# Shaping a minibinder for DNA polymerase III subunit chi

The target is DNA polymerase III subunit chi from Comamonadaceae: MTSVEFHFNAADKLNYTCRLLRKANAKGSNVVVIAQQPLLSELDAALWSFDTLSFLPHCVAGGAADNVLTASPIVIADSTRLAPHADVLVNLSNTVPAGFERFERLIEVVSQDQQDRLVARQRWKHYADRGYSIDRKEVESKSA

The starting design is a 65-residue minibinder: DEELEKELKKLAKRYKKFFIKWKKKLPGDIEVPFSWVRQRFKQARKEMGKKPADRLEKLFEKLLQ

Folding the sequences together gives this model.
């Protein structure tokens, strides 16, 4: 049964996600990230520039050749349909990602934005009502 | 400019290390790490401009020969 984690209070959702993906990649975890435009394209660009000390190999599903898709440790997609991995799913969208049940871990990332937090509570309720175990992690970021 | 050239050489060496690492992990699929590096150079053209990014790519290619 998929373990669900909510990472709350991210000051910068994009930057936090880049740090999360770097950590997962260093551990050898494969990750699928669900995002919609424009955030999808912003994450794609950020991952090529985020860490000048290590190269974060990734691809965007639907635009990559099949062998690139299956070999990429990080895959950005707008749905789980083409997902080549079942380890970790990171959700940056505002809806429950269809097909999340086939992943070992689901990580929900929630920013400090009030609307983002509101819709995230609806997703939390969705998982809770279906008996998923939900862990919480408050992202340590302080507004300057 | 000598300072820019030194920084580009440093980056090219890092990208070579990355490429060699993945080439070993994916024997027979060398095109895969090439595709990632091509995407990085595409992004580099947006960030630093075409001329310095093209120079970076040439330095990388020389290191592989």
């Amino acid at each position: 049964m998929t373990s669900v984690e909510f990472h709350f209070n991210a000051a910068d959702k994009l930057n936090y996600t880049c740090r999360l993906l770097r950590k997962a990649n260093a551990k050898g975890s494969n990750v699928v990230v669900i995002a919609q435009q424009p955030l999808l394209s912003e994450l794609d660009a950020a991952l090529w520039s985020f860490d000048t000390l290590s190269f974060l190999p990734h691809c965007v599903a639907g635009g990559a050749a099949d062998n690139v898709l299956t070999a990429s440790p990080i895959v950005i997609a707008d749905s789980t349909r083409l997902a080549p991995h079942a380890d970790v799913l990171v959700n940056l969208s505002n809806t429950v990602p269809a097909g999340f049940e086939r992943f070992e871990r689901l990580i929900e990332v929630v920013s400090q934005d009030q609307q983002d937090r509101l819709v995230a509570r609806q997703r939390w309720k969705h998982y809770a009502d279906r008996g998923y175990s939900i862990d919480r992690k408050e992202v340590e970021s302080k507004s300057a | 400019d000598e300072e820019l050239e030194k920084e580009l050489k440093k980056l090219a060496k890092r990208y070579k290390k990355f490429f060699i690492k993945w080439k070993k992990k994916l024997p027979g699929d060398i095109e895969v790490p090439f595709s990632w590096v091509r995407q990085r150079f595409k992004q580099a053209r947006k960030e630093m401009g075409k001329k310095p990014a093209d120079r970076l790519e040439k330095l990388f290619e020389k290191l592989l020969q």

The site on the target combines helical residues, including Trp48, Ser49, Asn67, Val68 and Ala71, with loop residues, including Thr52 through Phe55, Pro57, Ser72 and Pro73. The binder's first helix lies along Leu53, Phe55 and Pro57, while its second runs from Asn67 past Trp48 to Ser49.

All structures and binding effects described here are computed, and none has been measured. Each variant is compared with the parent sequence, meaning the best design up to that point.

## 1. Arg14 to Ala

The Arg14 to Ala variant is predicted to bind the target better. In the binder's first helix, both the old and new side chains rest against the target's Leu53, and the binder's Lys10 now reaches that leucine too. A small, helix-friendly alanine probably leaves its neighbors more room. Ala14 joins the parent sequence.

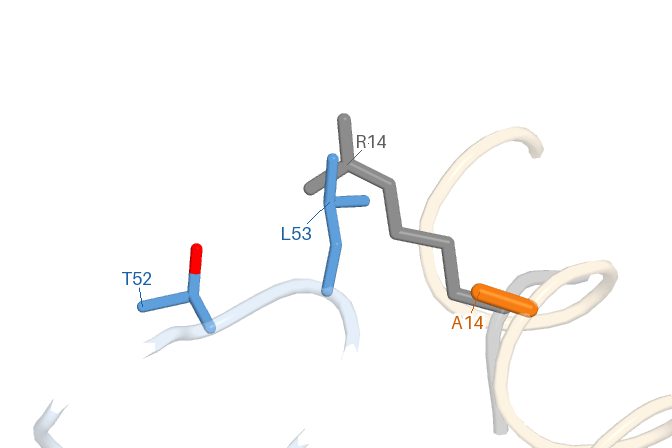
Arg14 to Ala beside Thr52 and Leu53, with the old side chain in gray, the new one in orange and target residues in blue. Each close-up shows one of several predicted models, with close polar atoms joined by dashes; the description keeps to bonds found in a majority of the models.

## 2. Gln39 to Ser

Following the Gln39 to Ser substitution, predicted binding is essentially unaltered. This second-helix position touches the target's Trp48 with either residue, so glutamine's extra length seems to add little. Gln39 stays.

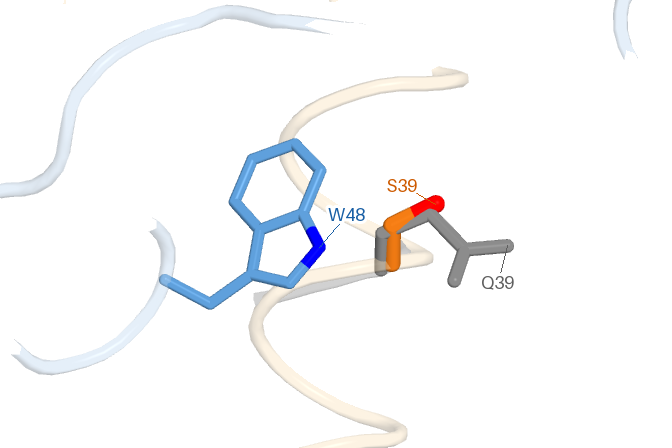
Gln39 to Ser next to the target's Trp48.

## 3. Tyr15 to Pro and Gln39 to Lys

Together, Tyr15 to Pro and Gln39 to Lys make the modelled binding far weaker. Pro15 still meets the target's Phe55 and Lys39 still meets Trp48, but the binder's Lys10 loses Leu53. Proline removes an aromatic ring and tends to distort a helix, making it the likelier cause, though neither substitution is tested alone. Both are dropped.

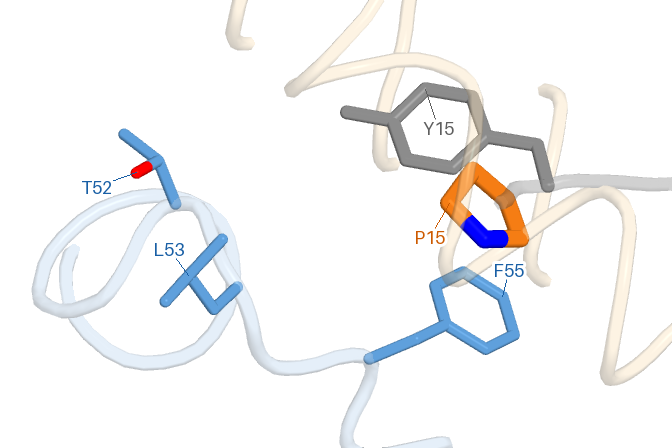
Tyr15 to Pro near the target's Thr52, Leu53 and Phe55.

## 4. Phe18 to Ile and Ser35 to Val

The variant combining Phe18 to Ile and Ser35 to Val is expected to bind better. In the first helix, Phe18 lay against the target's Phe55 and Pro57; Ile18 contacts Ser54 and Phe55. In the second, Ser35 only grazed the target's Val68, whereas Val35 makes a nonpolar contact that plausibly suits it better. The binder's Tyr15 also gains Ser54, and Arg40 gains Ser49. The credit cannot be divided, and both substitutions enter the parent sequence.

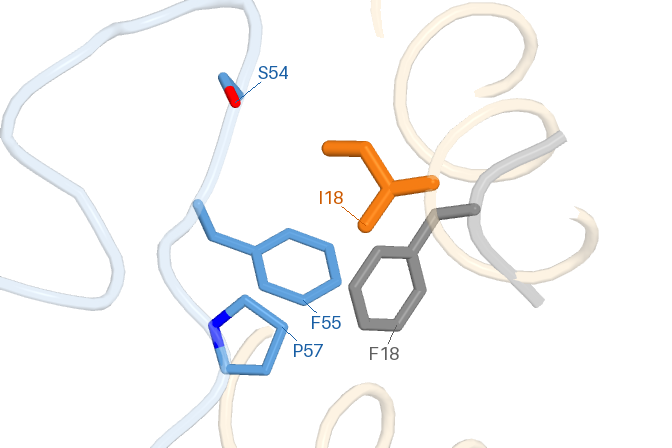
Phe18 to Ile beside the target's Ser54, Phe55 and Pro57.

## 5. Gln39 to Ser

With Gln39 to Ser in the updated parent sequence, computed binding is again about the same. Serine keeps the contact with the target's Trp48, even with valine now a helical turn away at binder position 35. Gln39 is retained.

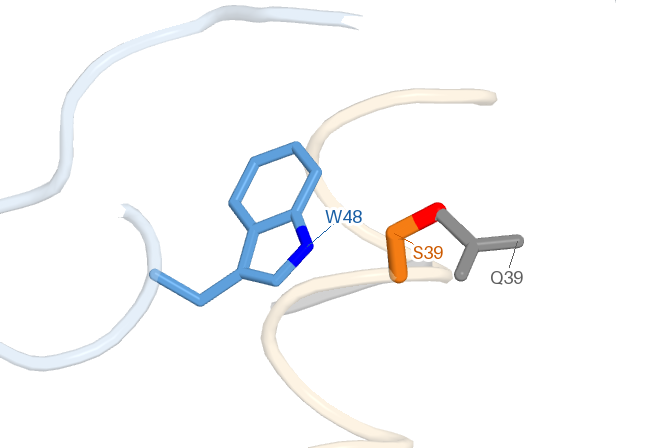
Gln39 to Ser alongside the target's Trp48.

## 6. Ala14 to Leu

Ala14 to Leu renders the binder less potent in the model. Leu14 still touches the target's Leu53, but the binder's Lys10 and Leu11 lose that residue and Tyr15 loses Ser54, although Trp22 picks up Phe55. Pairing leucines looks attractive, yet bulk here seems to crowd out neighboring contacts, consistent with alanine also outperforming arginine. Ala14 stays.

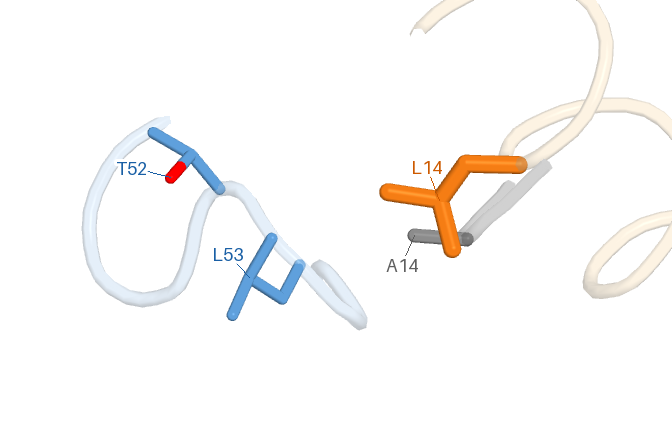
Ala14 to Leu near the target's Thr52 and Leu53.

## 7. Gln39 to Asn

The Gln39 to Asn variant is predicted to bind about as well as the parent sequence. The shorter amide still sits against the target's Trp48, suggesting that exact reach matters little. The substitution is not adopted.

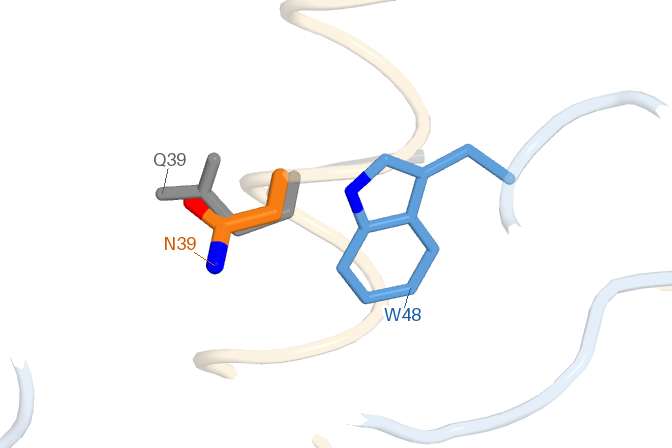
Gln39 to Asn beside the target's Trp48.

## 8. Leu26 to Glu and Val32 to Leu

Following Leu26 to Glu and Val32 to Leu, predicted binding is greatly reduced. In the binder's loop, Leu26 rested on the target's Ala71, which Glu26 hardly reaches. In the second helix, Leu32 keeps Val68 and Ala71 but loses valine's contact with Asn67. The binder's Glu31 also loses its hydrogen bond to Asn67, while Leu11 and Tyr15 lose Leu53 and Ser54, respectively. Either charge or extra bulk could unsettle this largely nonpolar patch, and neither substitution is kept.

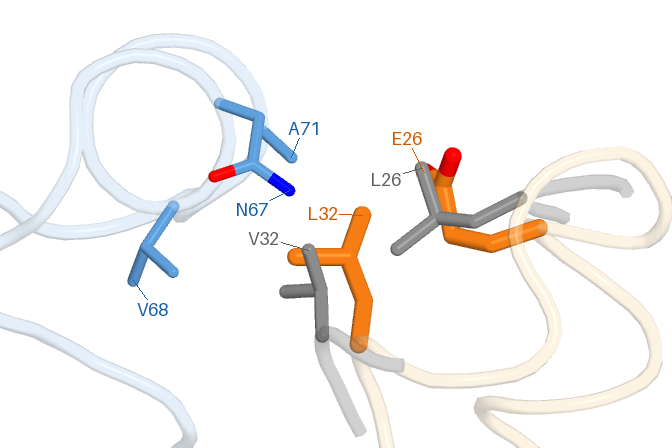
Val32 to Leu and Leu26 to Glu around the target's Asn67, Val68 and Ala71.

## 9. Arg40 to Tyr

Arg40 to Tyr lowers the binder's expected potency. From the second helix, arginine hydrogen-bonds to the backbone of the target's Trp48 and lies against Trp48, Ser49 and Phe55. Tyrosine keeps only the packing with Trp48. The binder's Glu47 also trades its hydrogen bond to Ser49 for a simple contact, and Ala14 and Tyr15 lose Leu53 and Ser54, respectively. A rigid ring apparently fits poorly here, so Arg40 remains.

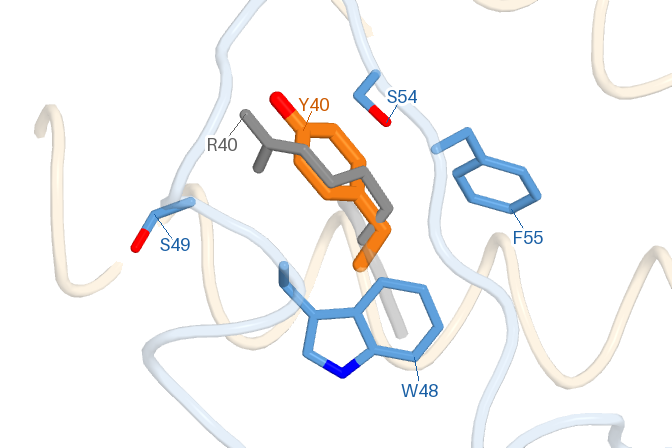
Arg40 to Tyr among the target's Trp48, Ser49, Ser54 and Phe55.

## 10. Arg40 to Lys

The Arg40 to Lys variant is computed to bind better. Lysine gives up the target's Ser49 but preserves the backbone hydrogen bond to Trp48 and the packing with Trp48 and Phe55. The binder's Tyr15 gains a hydrogen bond to the Thr52 backbone and a contact with Leu53, which Ala14 no longer touches. The slimmer charged tip may let the first helix settle more favorably. Lys40 is carried forward.

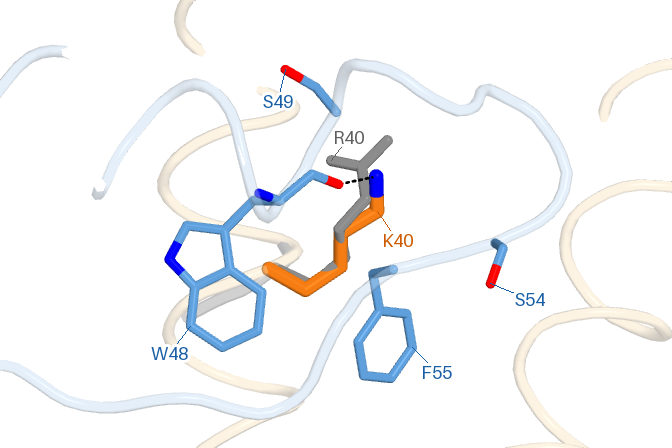
Arg40 to Lys among the target's Trp48, Ser49, Ser54 and Phe55.

## 11. Asp29 to Ser

After Asp29 to Ser, modelled binding is about the same. The loop aspartate hydrogen-bonds to the target's Asn67, while serine makes no lasting contact. That bond seems to be worth little, perhaps because water can replace it. The parent sequence keeps Asp29.

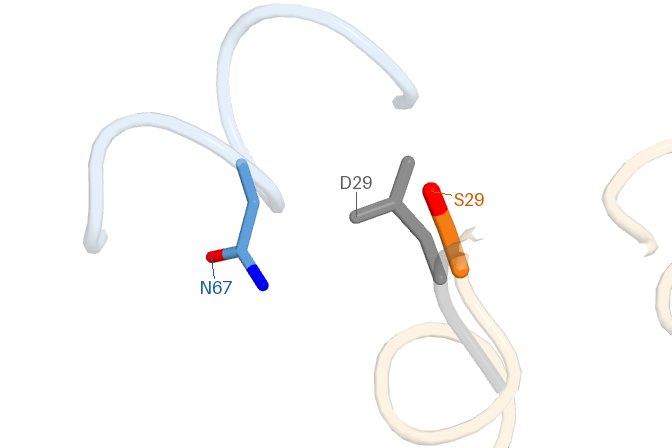
Asp29 to Ser near the target's Asn67.

## 12. Tyr15 to Asn

Tyr15 to Asn leaves the binder far less potent in the prediction. Tyrosine spans the target's Leu53, Ser54 and Phe55 and hydrogen-bonds to the Thr52 backbone; asparagine retains only Phe55. The binder's Ile18 loses Ser54 and Val32 loses Ala71, although Lys40 gains a hydrogen bond to the Ser54 backbone. A small polar group seems unable to replace the ring's broad coverage, and losing that ring may also have hurt the proline variant. Tyr15 stays.

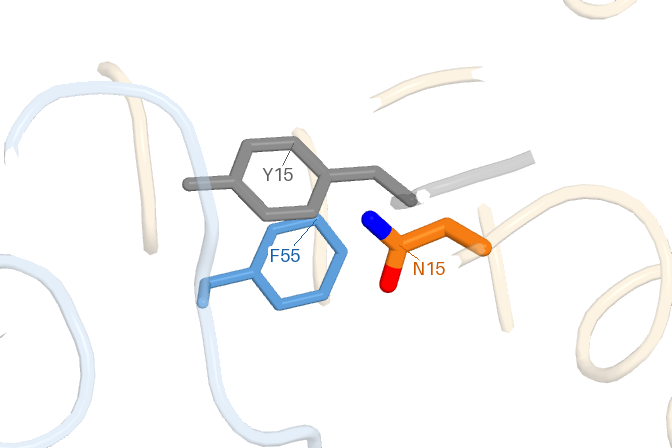
Tyr15 to Asn beside the target's Phe55, with the old binder overlaid on the new pose.

## 13. Gln39 to Asp

The Gln39 to Asp variant is expected to bind about equally well. Aspartate maintains the contact with the target's Trp48, so a negative charge appears to be tolerated here. The parent sequence is unchanged.

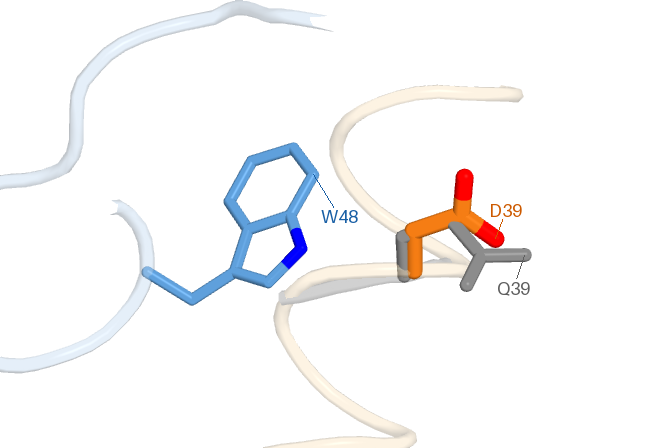
Gln39 to Asp next to the target's Trp48.

## 14. Lys10 to Arg and Lys40 to Ser

Following Lys10 to Arg and Lys40 to Ser, computed binding is reduced. Position 10 exchanges packing with the target's Leu53 for a hydrogen bond to the Thr52 backbone. Ser40 keeps the Trp48 backbone bond and the Phe55 contact but no longer lies against Trp48.

Elsewhere in the binder, Tyr15 loses Thr52 and Leu53, Ile18 swaps Ser54 for Pro57, Val37 reaches Phe55, and Trp36 bonds to the His58 backbone. The gains apparently fail to offset the losses, though neither substitution can be singled out. Both lysines stay.

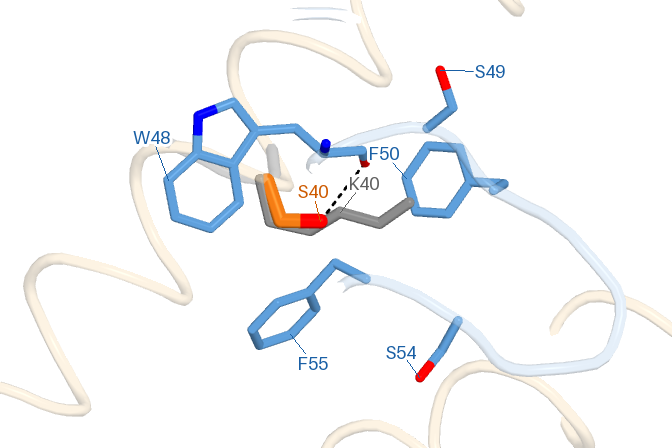
Lys40 to Ser among the target's Trp48, Ser49, Phe50, Ser54 and Phe55.

## 15. Ile18 to Val and Val32 to Glu

Ile18 to Val with Val32 to Glu lowers predicted potency. Val18 still meets the target's Ser54 and Phe55. Glu32 keeps Asn67, Val68 and Ala71 and adds a hydrogen bond to Asn67, while the binder's Ala14 replaces Leu11 against Leu53. These contacts do not explain the decline, though partly burying a charge could be costly. The pair is discarded.

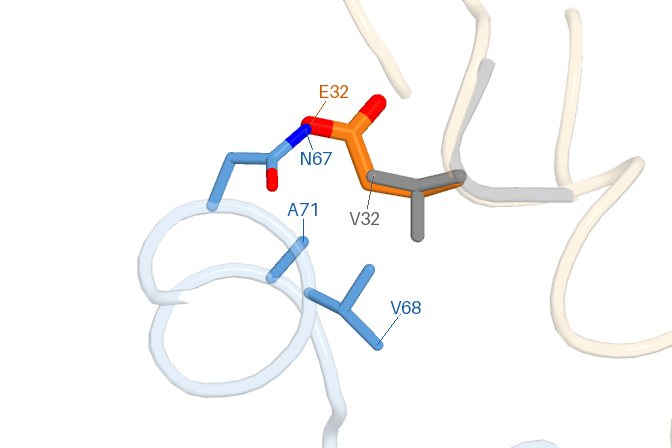
Val32 to Glu beside the target's Asn67, Val68 and Ala71.

## 16. Gln39 to Glu

The Gln39 to Glu variant is predicted to bind much like the parent sequence. The similarly shaped acid still touches the target's Trp48, again suggesting little preference among these polar side chains. Gln39 remains.

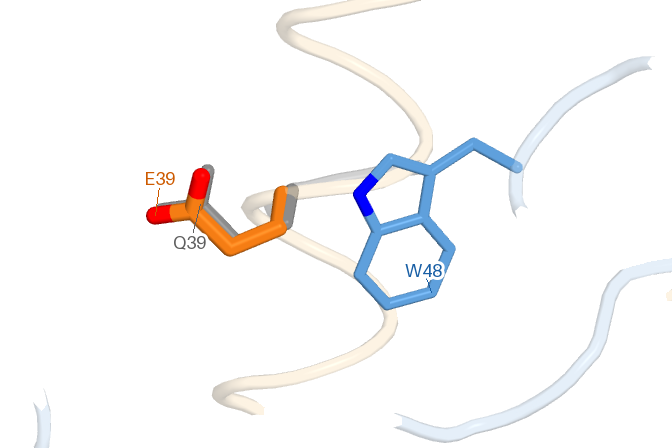
Gln39 to Glu against the target's Trp48.

## What this target wants from a binder

The best design comes from variant 10 and carries Arg14 to Ala, Phe18 to Ile, Ser35 to Val and Arg40 to Lys. It is predicted to bind far better than the starting design, with a confidently modelled interface.

Its sequence is: DEELEKELKKLAKAYKKIFIKWKKKLPGDIEVPFVWVRQKFKQARKEMGKKPADRLEKLFEKLLQ

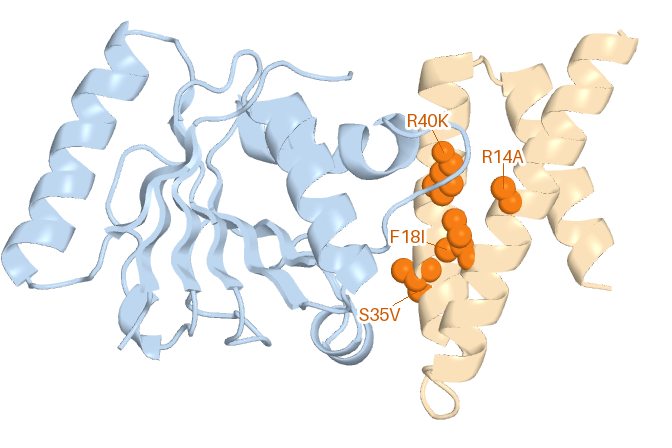
The final complex, with the target in pale blue, the binder in pale orange and the side chains that differ from the start as orange spheres.

Along the target's Thr52 to Phe55 loop, the predictions favor tyrosine at binder position 15, combining a broad ring with a backbone hydrogen bond, and a small residue at 14. Against Trp48 and Phe55, they favor a slender, flexible hydrogen-bond donor at 40, with lysine ahead of arginine and tyrosine.

Nonpolar side chains are favored at binder positions 18, 26, 32 and 35, in the form of Ile18, Leu26, Val32 and Val35, though that evidence comes only from paired substitutions. The binder's Trp22 and Trp36 cover the target's Pro57 and Pro73, with Trp36 also contacting Trp48 and Ala71 and bonding to Ser72. Both look central, but neither was varied.

Binder position 39 accepts several polar or acidic residues, and Asp29's hydrogen bond appears dispensable. The predictions argue against bulk at 14, losing the ring at 15, a rigid aromatic at 40 and, more tentatively, acidic residues facing the target's Val68 and Ala71.